Editing a nanobody against the flagellar secretion chaperone FliS

The target, FliS from Pseudomonadota: MNSIARAAAYDDMATNSIVMGSSSHGLITLLFEELDNSLKAAEFFLDNQDLANTRKSVTKASRVLAGLQGSLDFDKGGELAVNLAELYRFCIKELIKVTSIADKEVVTGVRGLISPIHRAWNDMPETYKR

The starting nanobody: QVQLVESGGGLVQAGGSLRLSCGASGTESPAFRMGWYRQASGKQRELVASITLDEDISYADSVKGRFTISRDNAKNTVYLQMNSLKPEDTAVYYCKAFVLGTTGVGYYWGQGTQVTVSS

Residues are numbered sequentially along each chain, without an antibody numbering scheme. All structures and outcomes here are computed rather than measured, and may be mistaken.

The site lies mainly on the target's helices. Its nonpolar part includes Leu80, Leu87, Phe90, Leu113, Pro116 and Ile117, which the binder covers with Phe32 in CDR1, Leu53 in CDR2, and Phe98, Leu100 and Val105 in CDR3. Binder residues Glu28, Arg33, Asp54 and Lys96 form salt bridges with target residues Arg119, Glu86, Lys93 and Glu79, respectively. The binder's Arg33 and Tyr107 also hydrogen-bond to the target's Asn83.

In round 1, introducing L100V is predicted to raise binding. This CDR3 residue touches the target's Leu113, Pro116 and Ile117 both before and after the edit. The shorter, branched valine may fit the same patch more comfortably, though the contacts alone do not show why. L100V becomes the running best.

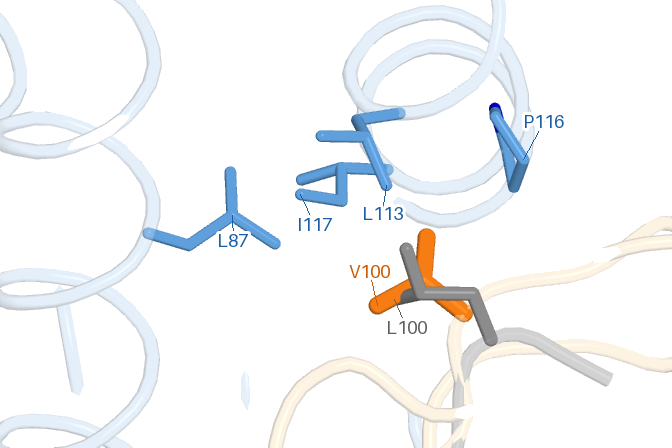
L100V beside target Leu87, Leu113, Pro116 and Ile117, with the old side chain gray, the new one orange and the target's residues blue. In every panel, a dashed line is a polar contact in that particular model; the description keeps to bonds found in a majority of the models.

In round 2, T103S+V105F in CDR3 weakens modelled binding. Residue 103 has no stable contact in either form. Phe105 keeps valine's contact with the target's Ile117 but trades Pro116 for the loop residue Met13, and the binder shifts. The larger ring may disturb the fit, but the two edits cannot be separated here. Neither is kept.

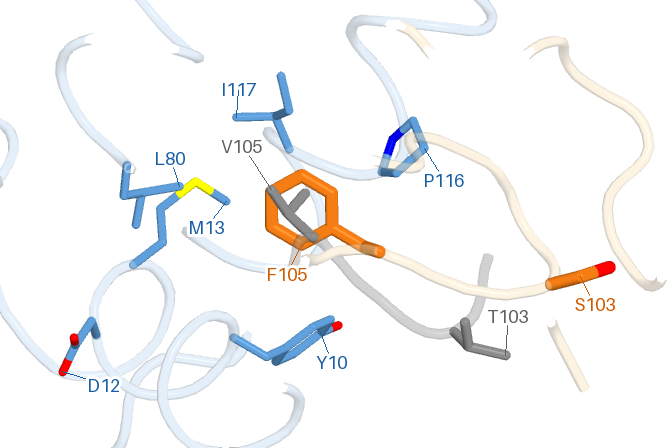
V105F and T103S, with target residues including Met13, Leu80, Pro116 and Ile117.

For P30V+T103S in round 3, the predicted binding outlook is positive. In CDR1, Pro30 had no lasting contact, whereas Val30 reaches the target's Leu113. Ser103 still has no partner. Elsewhere, binder Arg33 loses its hydrogen bond to Asn83, and binder Asp56 is no longer near the similarly charged Glu86. Added nonpolar contact and reduced repulsion could both help, although neither edit is tested alone. Both join the running best.

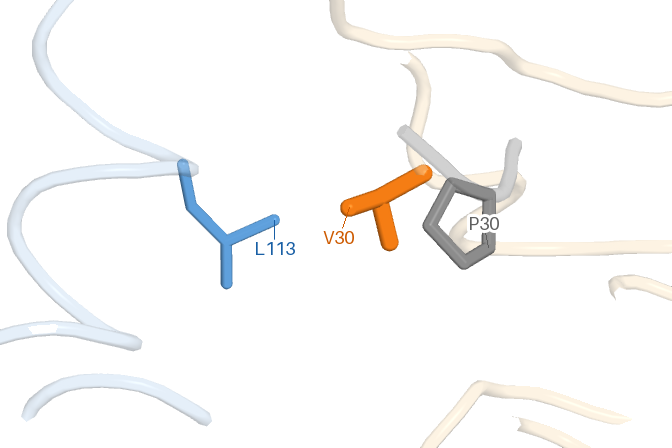
P30V beside target Leu113.

In round 4, the modelled grip of F32L+D54E+V105F loosens sharply. Phe32 spanned the target's Glu86, Leu87 and Phe90, but leucine reaches only Leu87. In CDR2, Glu54 leaves Phe90 and Lys93 and pairs with Arg89. Phe105 adds Ala120 to its neighbours, while binder Val100 loses Pro116. With so much changing, no single edit can take the blame, and all are discarded.

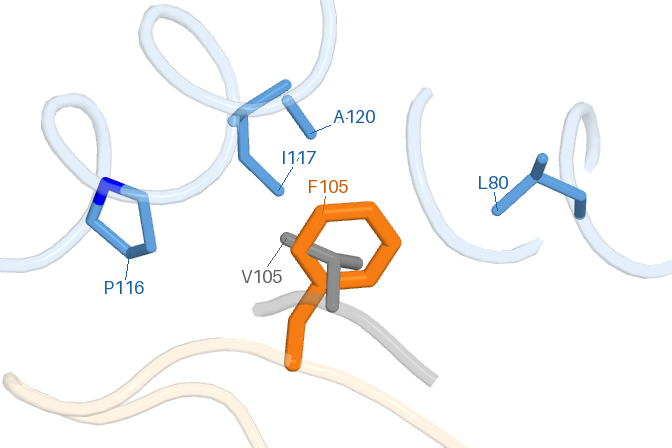
V105F with target Leu80, Pro116, Ile117 and Ala120.

The round 5 variant, R33N+D54Y+K96N, has a far lower predicted affinity than the running best. The original residues, one in each CDR, paired with the target's Glu86, Lys93 and Glu79. All the replacements are neutral, and the binder cannot be placed reliably. The salt bridges probably matter as a group, and the charged residues stay.

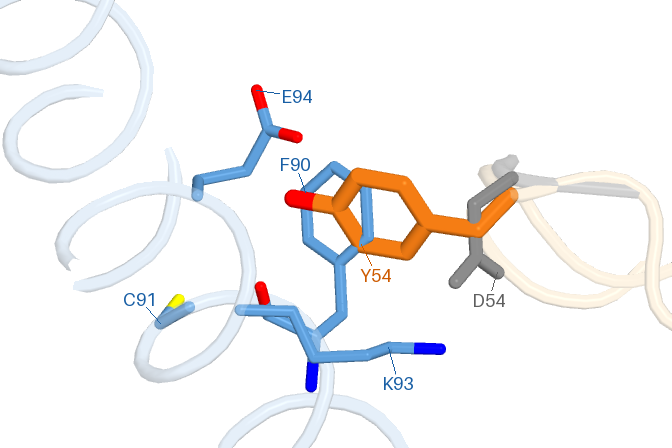
D54Y, with the variant laid onto the earlier design's pose, near target Phe90, Cys91, Lys93 and Glu94.

In round 6, introducing V105F alone is expected to leave binding about the same. The ring retains the target's Pro116 and Ile117 and adds Ala120. As the binder shifts, its Thr52 meets Glu86 and its Val100 meets Leu87, but its Asp54 leaves Phe90 and its Tyr107 loses some contact with Glu79 and Asn83. Gains and losses seem to cancel, and Val105 stays.

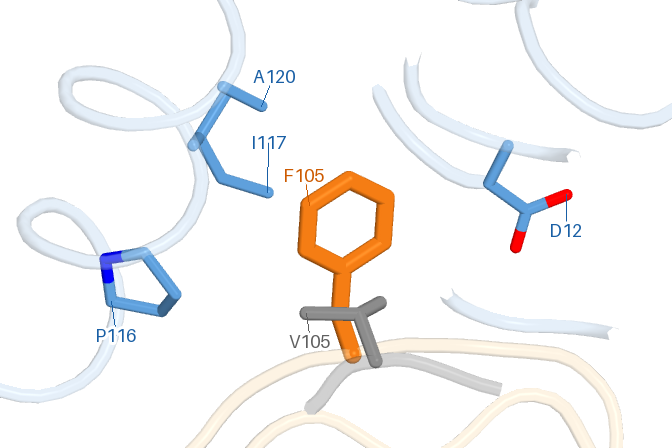
V105F with target Asp12, Pro116, Ile117 and Ala120.

In round 7, D54K+Y107W greatly weakens predicted binding. Lysine puts a positive charge where aspartate paired with the target's Lys93. Tryptophan lacks the hydroxyl of Tyr107, a CDR3 residue that hydrogen-bonded to the target's Asn83 and the backbone of Glu79 and Leu80. No dependable binding arrangement emerges, so repulsion and crowding are only candidate explanations. The pair is dropped.

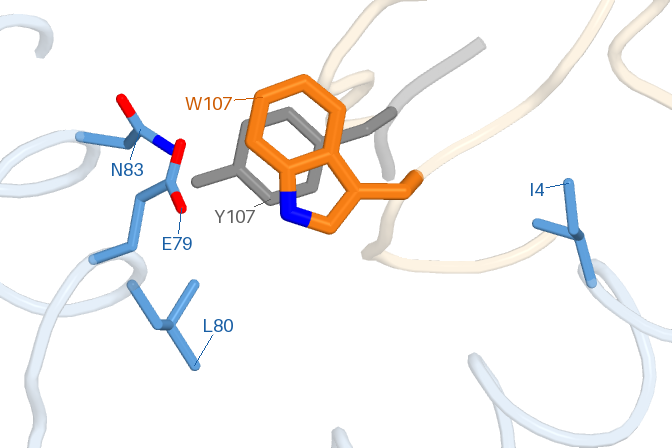
Y107W with target Ile4, Glu79, Leu80 and Asn83.

For T102I+Y108H in round 8, the computed outlook is negative. Both residues lie in CDR3. Residue 102 only grazes the target's Arg119 in either form, and residue 108 makes no consistent contact. The contacts do not explain the loss, and the running best stands.

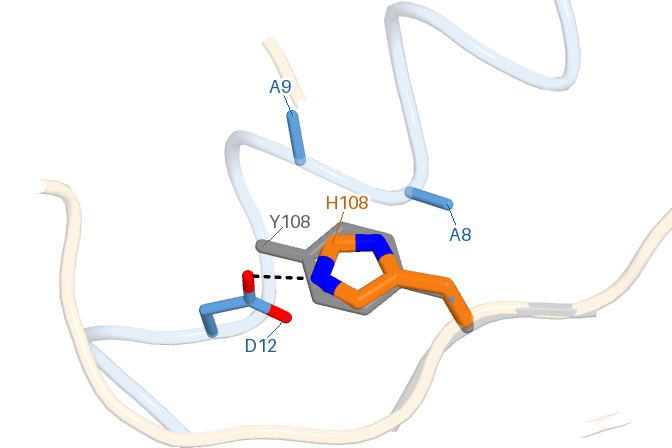
Y108H, with the old binder laid onto the new pose, near target Ala8, Ala9 and Asp12.

In round 9, the predicted grip of the E55G variant loosens. Neither residue holds a contact with the target. Glycine may make CDR2 more flexible next to Asp54, but that is conjecture. Glu55 is retained.

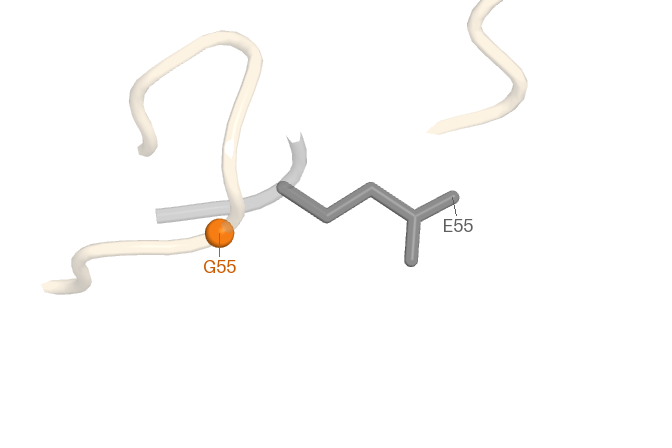
E55G, with no target residue close enough to be drawn.

The round 10 variant, D54E, has a lower computed affinity than the running best. Glutamate preserves the salt bridge with the target's Lys93 but loses contact with Phe90. Binder Leu53 gains a backbone hydrogen bond to Glu86, and binder Val100 trades Pro116 for Leu87. The extra methylene appears to unsettle the fit even though the charge is unchanged. Asp54 stays.

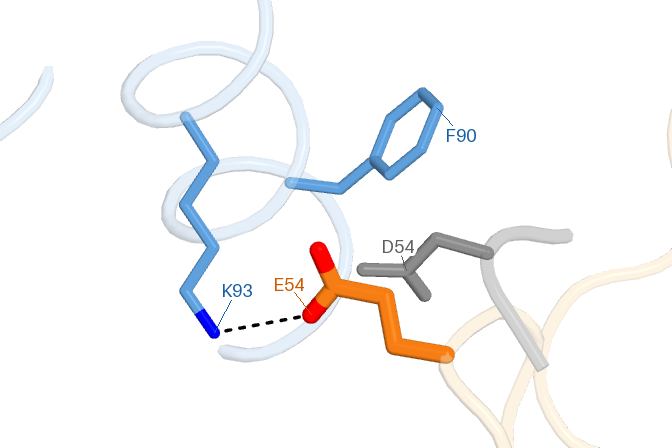
D54E beside target Phe90 and Lys93.

In round 11, introducing R33E+Y108R is predicted to lower binding greatly, and the complex has no trustworthy model. Arg33 paired with the target's Glu86, so glutamate would replace attraction with repulsion. That is a plausible cause, although a contribution from Arg108 cannot be excluded. Both edits are dropped.

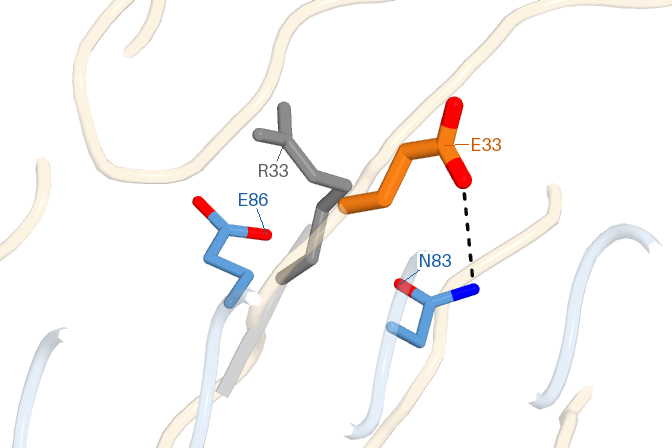
R33E beside target Asn83 and Glu86.

In round 12, F32L alone severely weakens modelled binding. Without the ring that lay across the target's Glu86, Leu87 and Phe90, the binder has no well-defined placement. Leucine is also hydrophobic, so the broad, flat shape of phenylalanine seems to be what counts. This edit could by itself account for round 4. Phe32 remains.

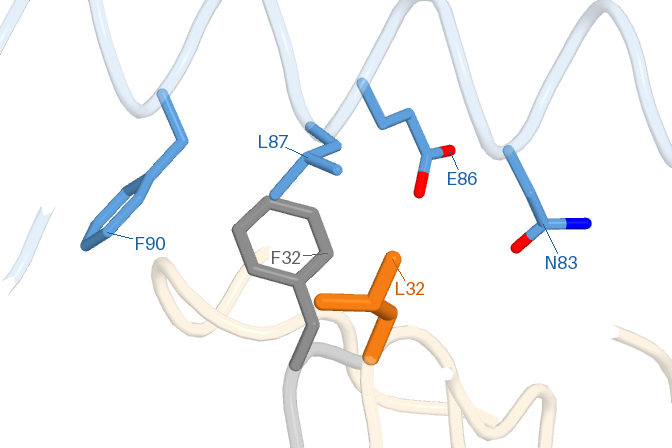
F32L with target Asn83, Glu86, Leu87 and Phe90.

For S58I+T102D+Y107N in round 13, the predicted outlook is positive. Residue 58 in CDR2 makes no regular contact before or after. Asp102 forms a salt bridge with the target's Arg119, which threonine merely brushed. Asn107 gives up tyrosine's contacts with Glu79 and Leu80 but still hydrogen-bonds to Asn83. The new charge pair is an appealing explanation, though no variant isolates it. All three edits enter the running best.

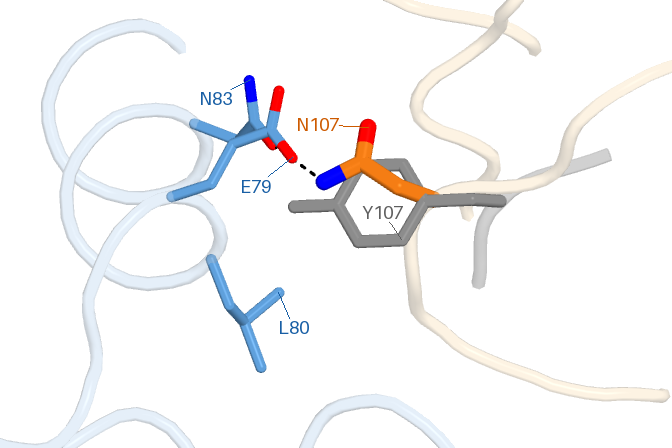
Y107N with target Glu79, Leu80 and Asn83.

In round 14, with D54E made on this new background, the modelled grip loosens. Glutamate now keeps both the target's Phe90 and Lys93, so losing Phe90 cannot be the whole explanation for its cost. Binder Phe32 trades Glu86 for Leu113, and binder Val100 gains Leu87. Both rounds with D54E alone suggest that the longer side chain disturbs contacts elsewhere. Asp54 stays.

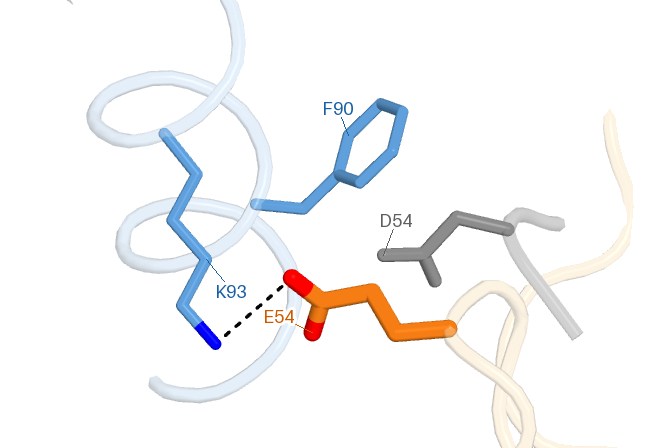
D54E with target Phe90 and Lys93.

The round 15 variant, N107D, has a predicted affinity similar to that of the running best. Aspartate maintains the hydrogen bond to the target's Asn83 while bringing a negative charge near Glu79. Any repulsion is apparently small or offset. With no gain, Asn107 is kept.

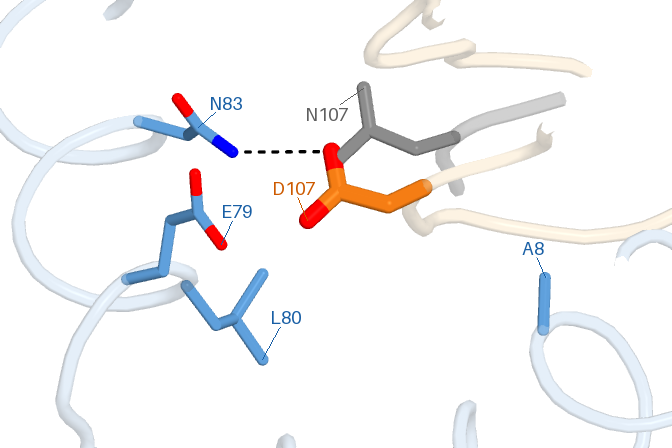
N107D with target Ala8, Glu79, Leu80 and Asn83.

In round 16, introducing F32L+T52S is expected to lower binding sharply. Leu32 holds only the target's Leu87, losing Glu86 and Phe90, while residue 52 in CDR2 skims Glu86 in either form. The binder shifts and its Asn107 gains a hydrogen bond to Glu79. Given round 12, the missing ring is the likely cause. Neither edit is kept.

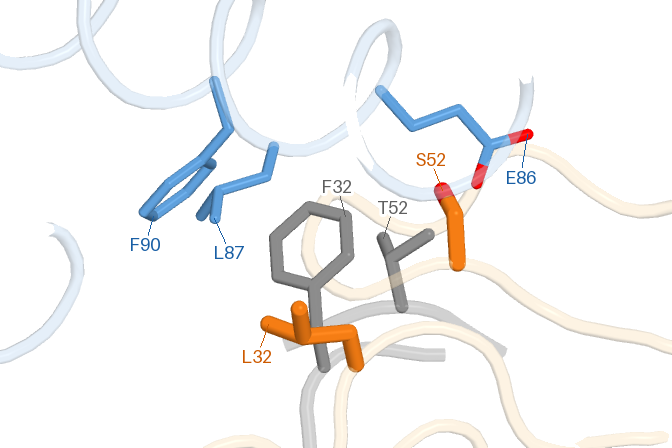
F32L and T52S with target Glu86, Leu87 and Phe90.

The best design overall comes from round 13 and carries P30V+S58I+L100V+T102D+T103S+Y107N. It is predicted to bind far better than the starting nanobody, with a confidently modelled interface.

Its sequence: QVQLVESGGGLVQAGGSLRLSCGASGTESVAFRMGWYRQASGKQRELVASITLDEDIIYADSVKGRFTISRDNAKNTVYLQMNSLKPEDTAVYYCKAFVVGDSGVGNYWGQGTQVTVSS

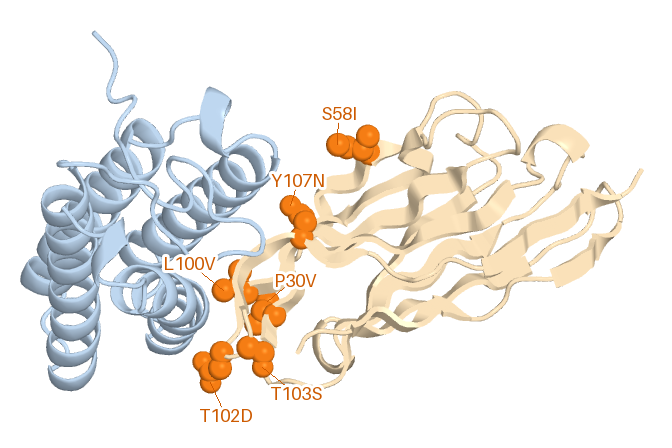
The whole final complex, with the target pale blue, the binder pale orange and the side chains that differ from the start as orange spheres.

For this target, the predictions favor a nonpolar core flanked by complementary charges. The clearest preference is for an aromatic ring at binder position 32, lying across the target's Glu86, Leu87 and Phe90. Binder Leu53 also covers Phe90, and Phe98 covers Leu80, Asn83 and Leu84, though neither was varied. Compact valines at binder positions 30, 100 and 105 suit the patch formed by Leu113, Pro116 and Ile117, and a ring at 105 brings no predicted gain.

Around that core, the favored design has binder Arg33 facing Glu86, Lys96 facing Glu79, Asp54 facing Lys93 and Asp102 facing Arg119. Apart from the preference for aspartate over glutamate at 54, the evidence for these pairs comes from combined edits. At binder position 107, a small polar side chain that hydrogen-bonds to Asn83 appears sufficient. The predictions argue against leucine at 32, glutamate at 54, glycine at 55, and combinations that remove or reverse the charges at 33, 54 and 96.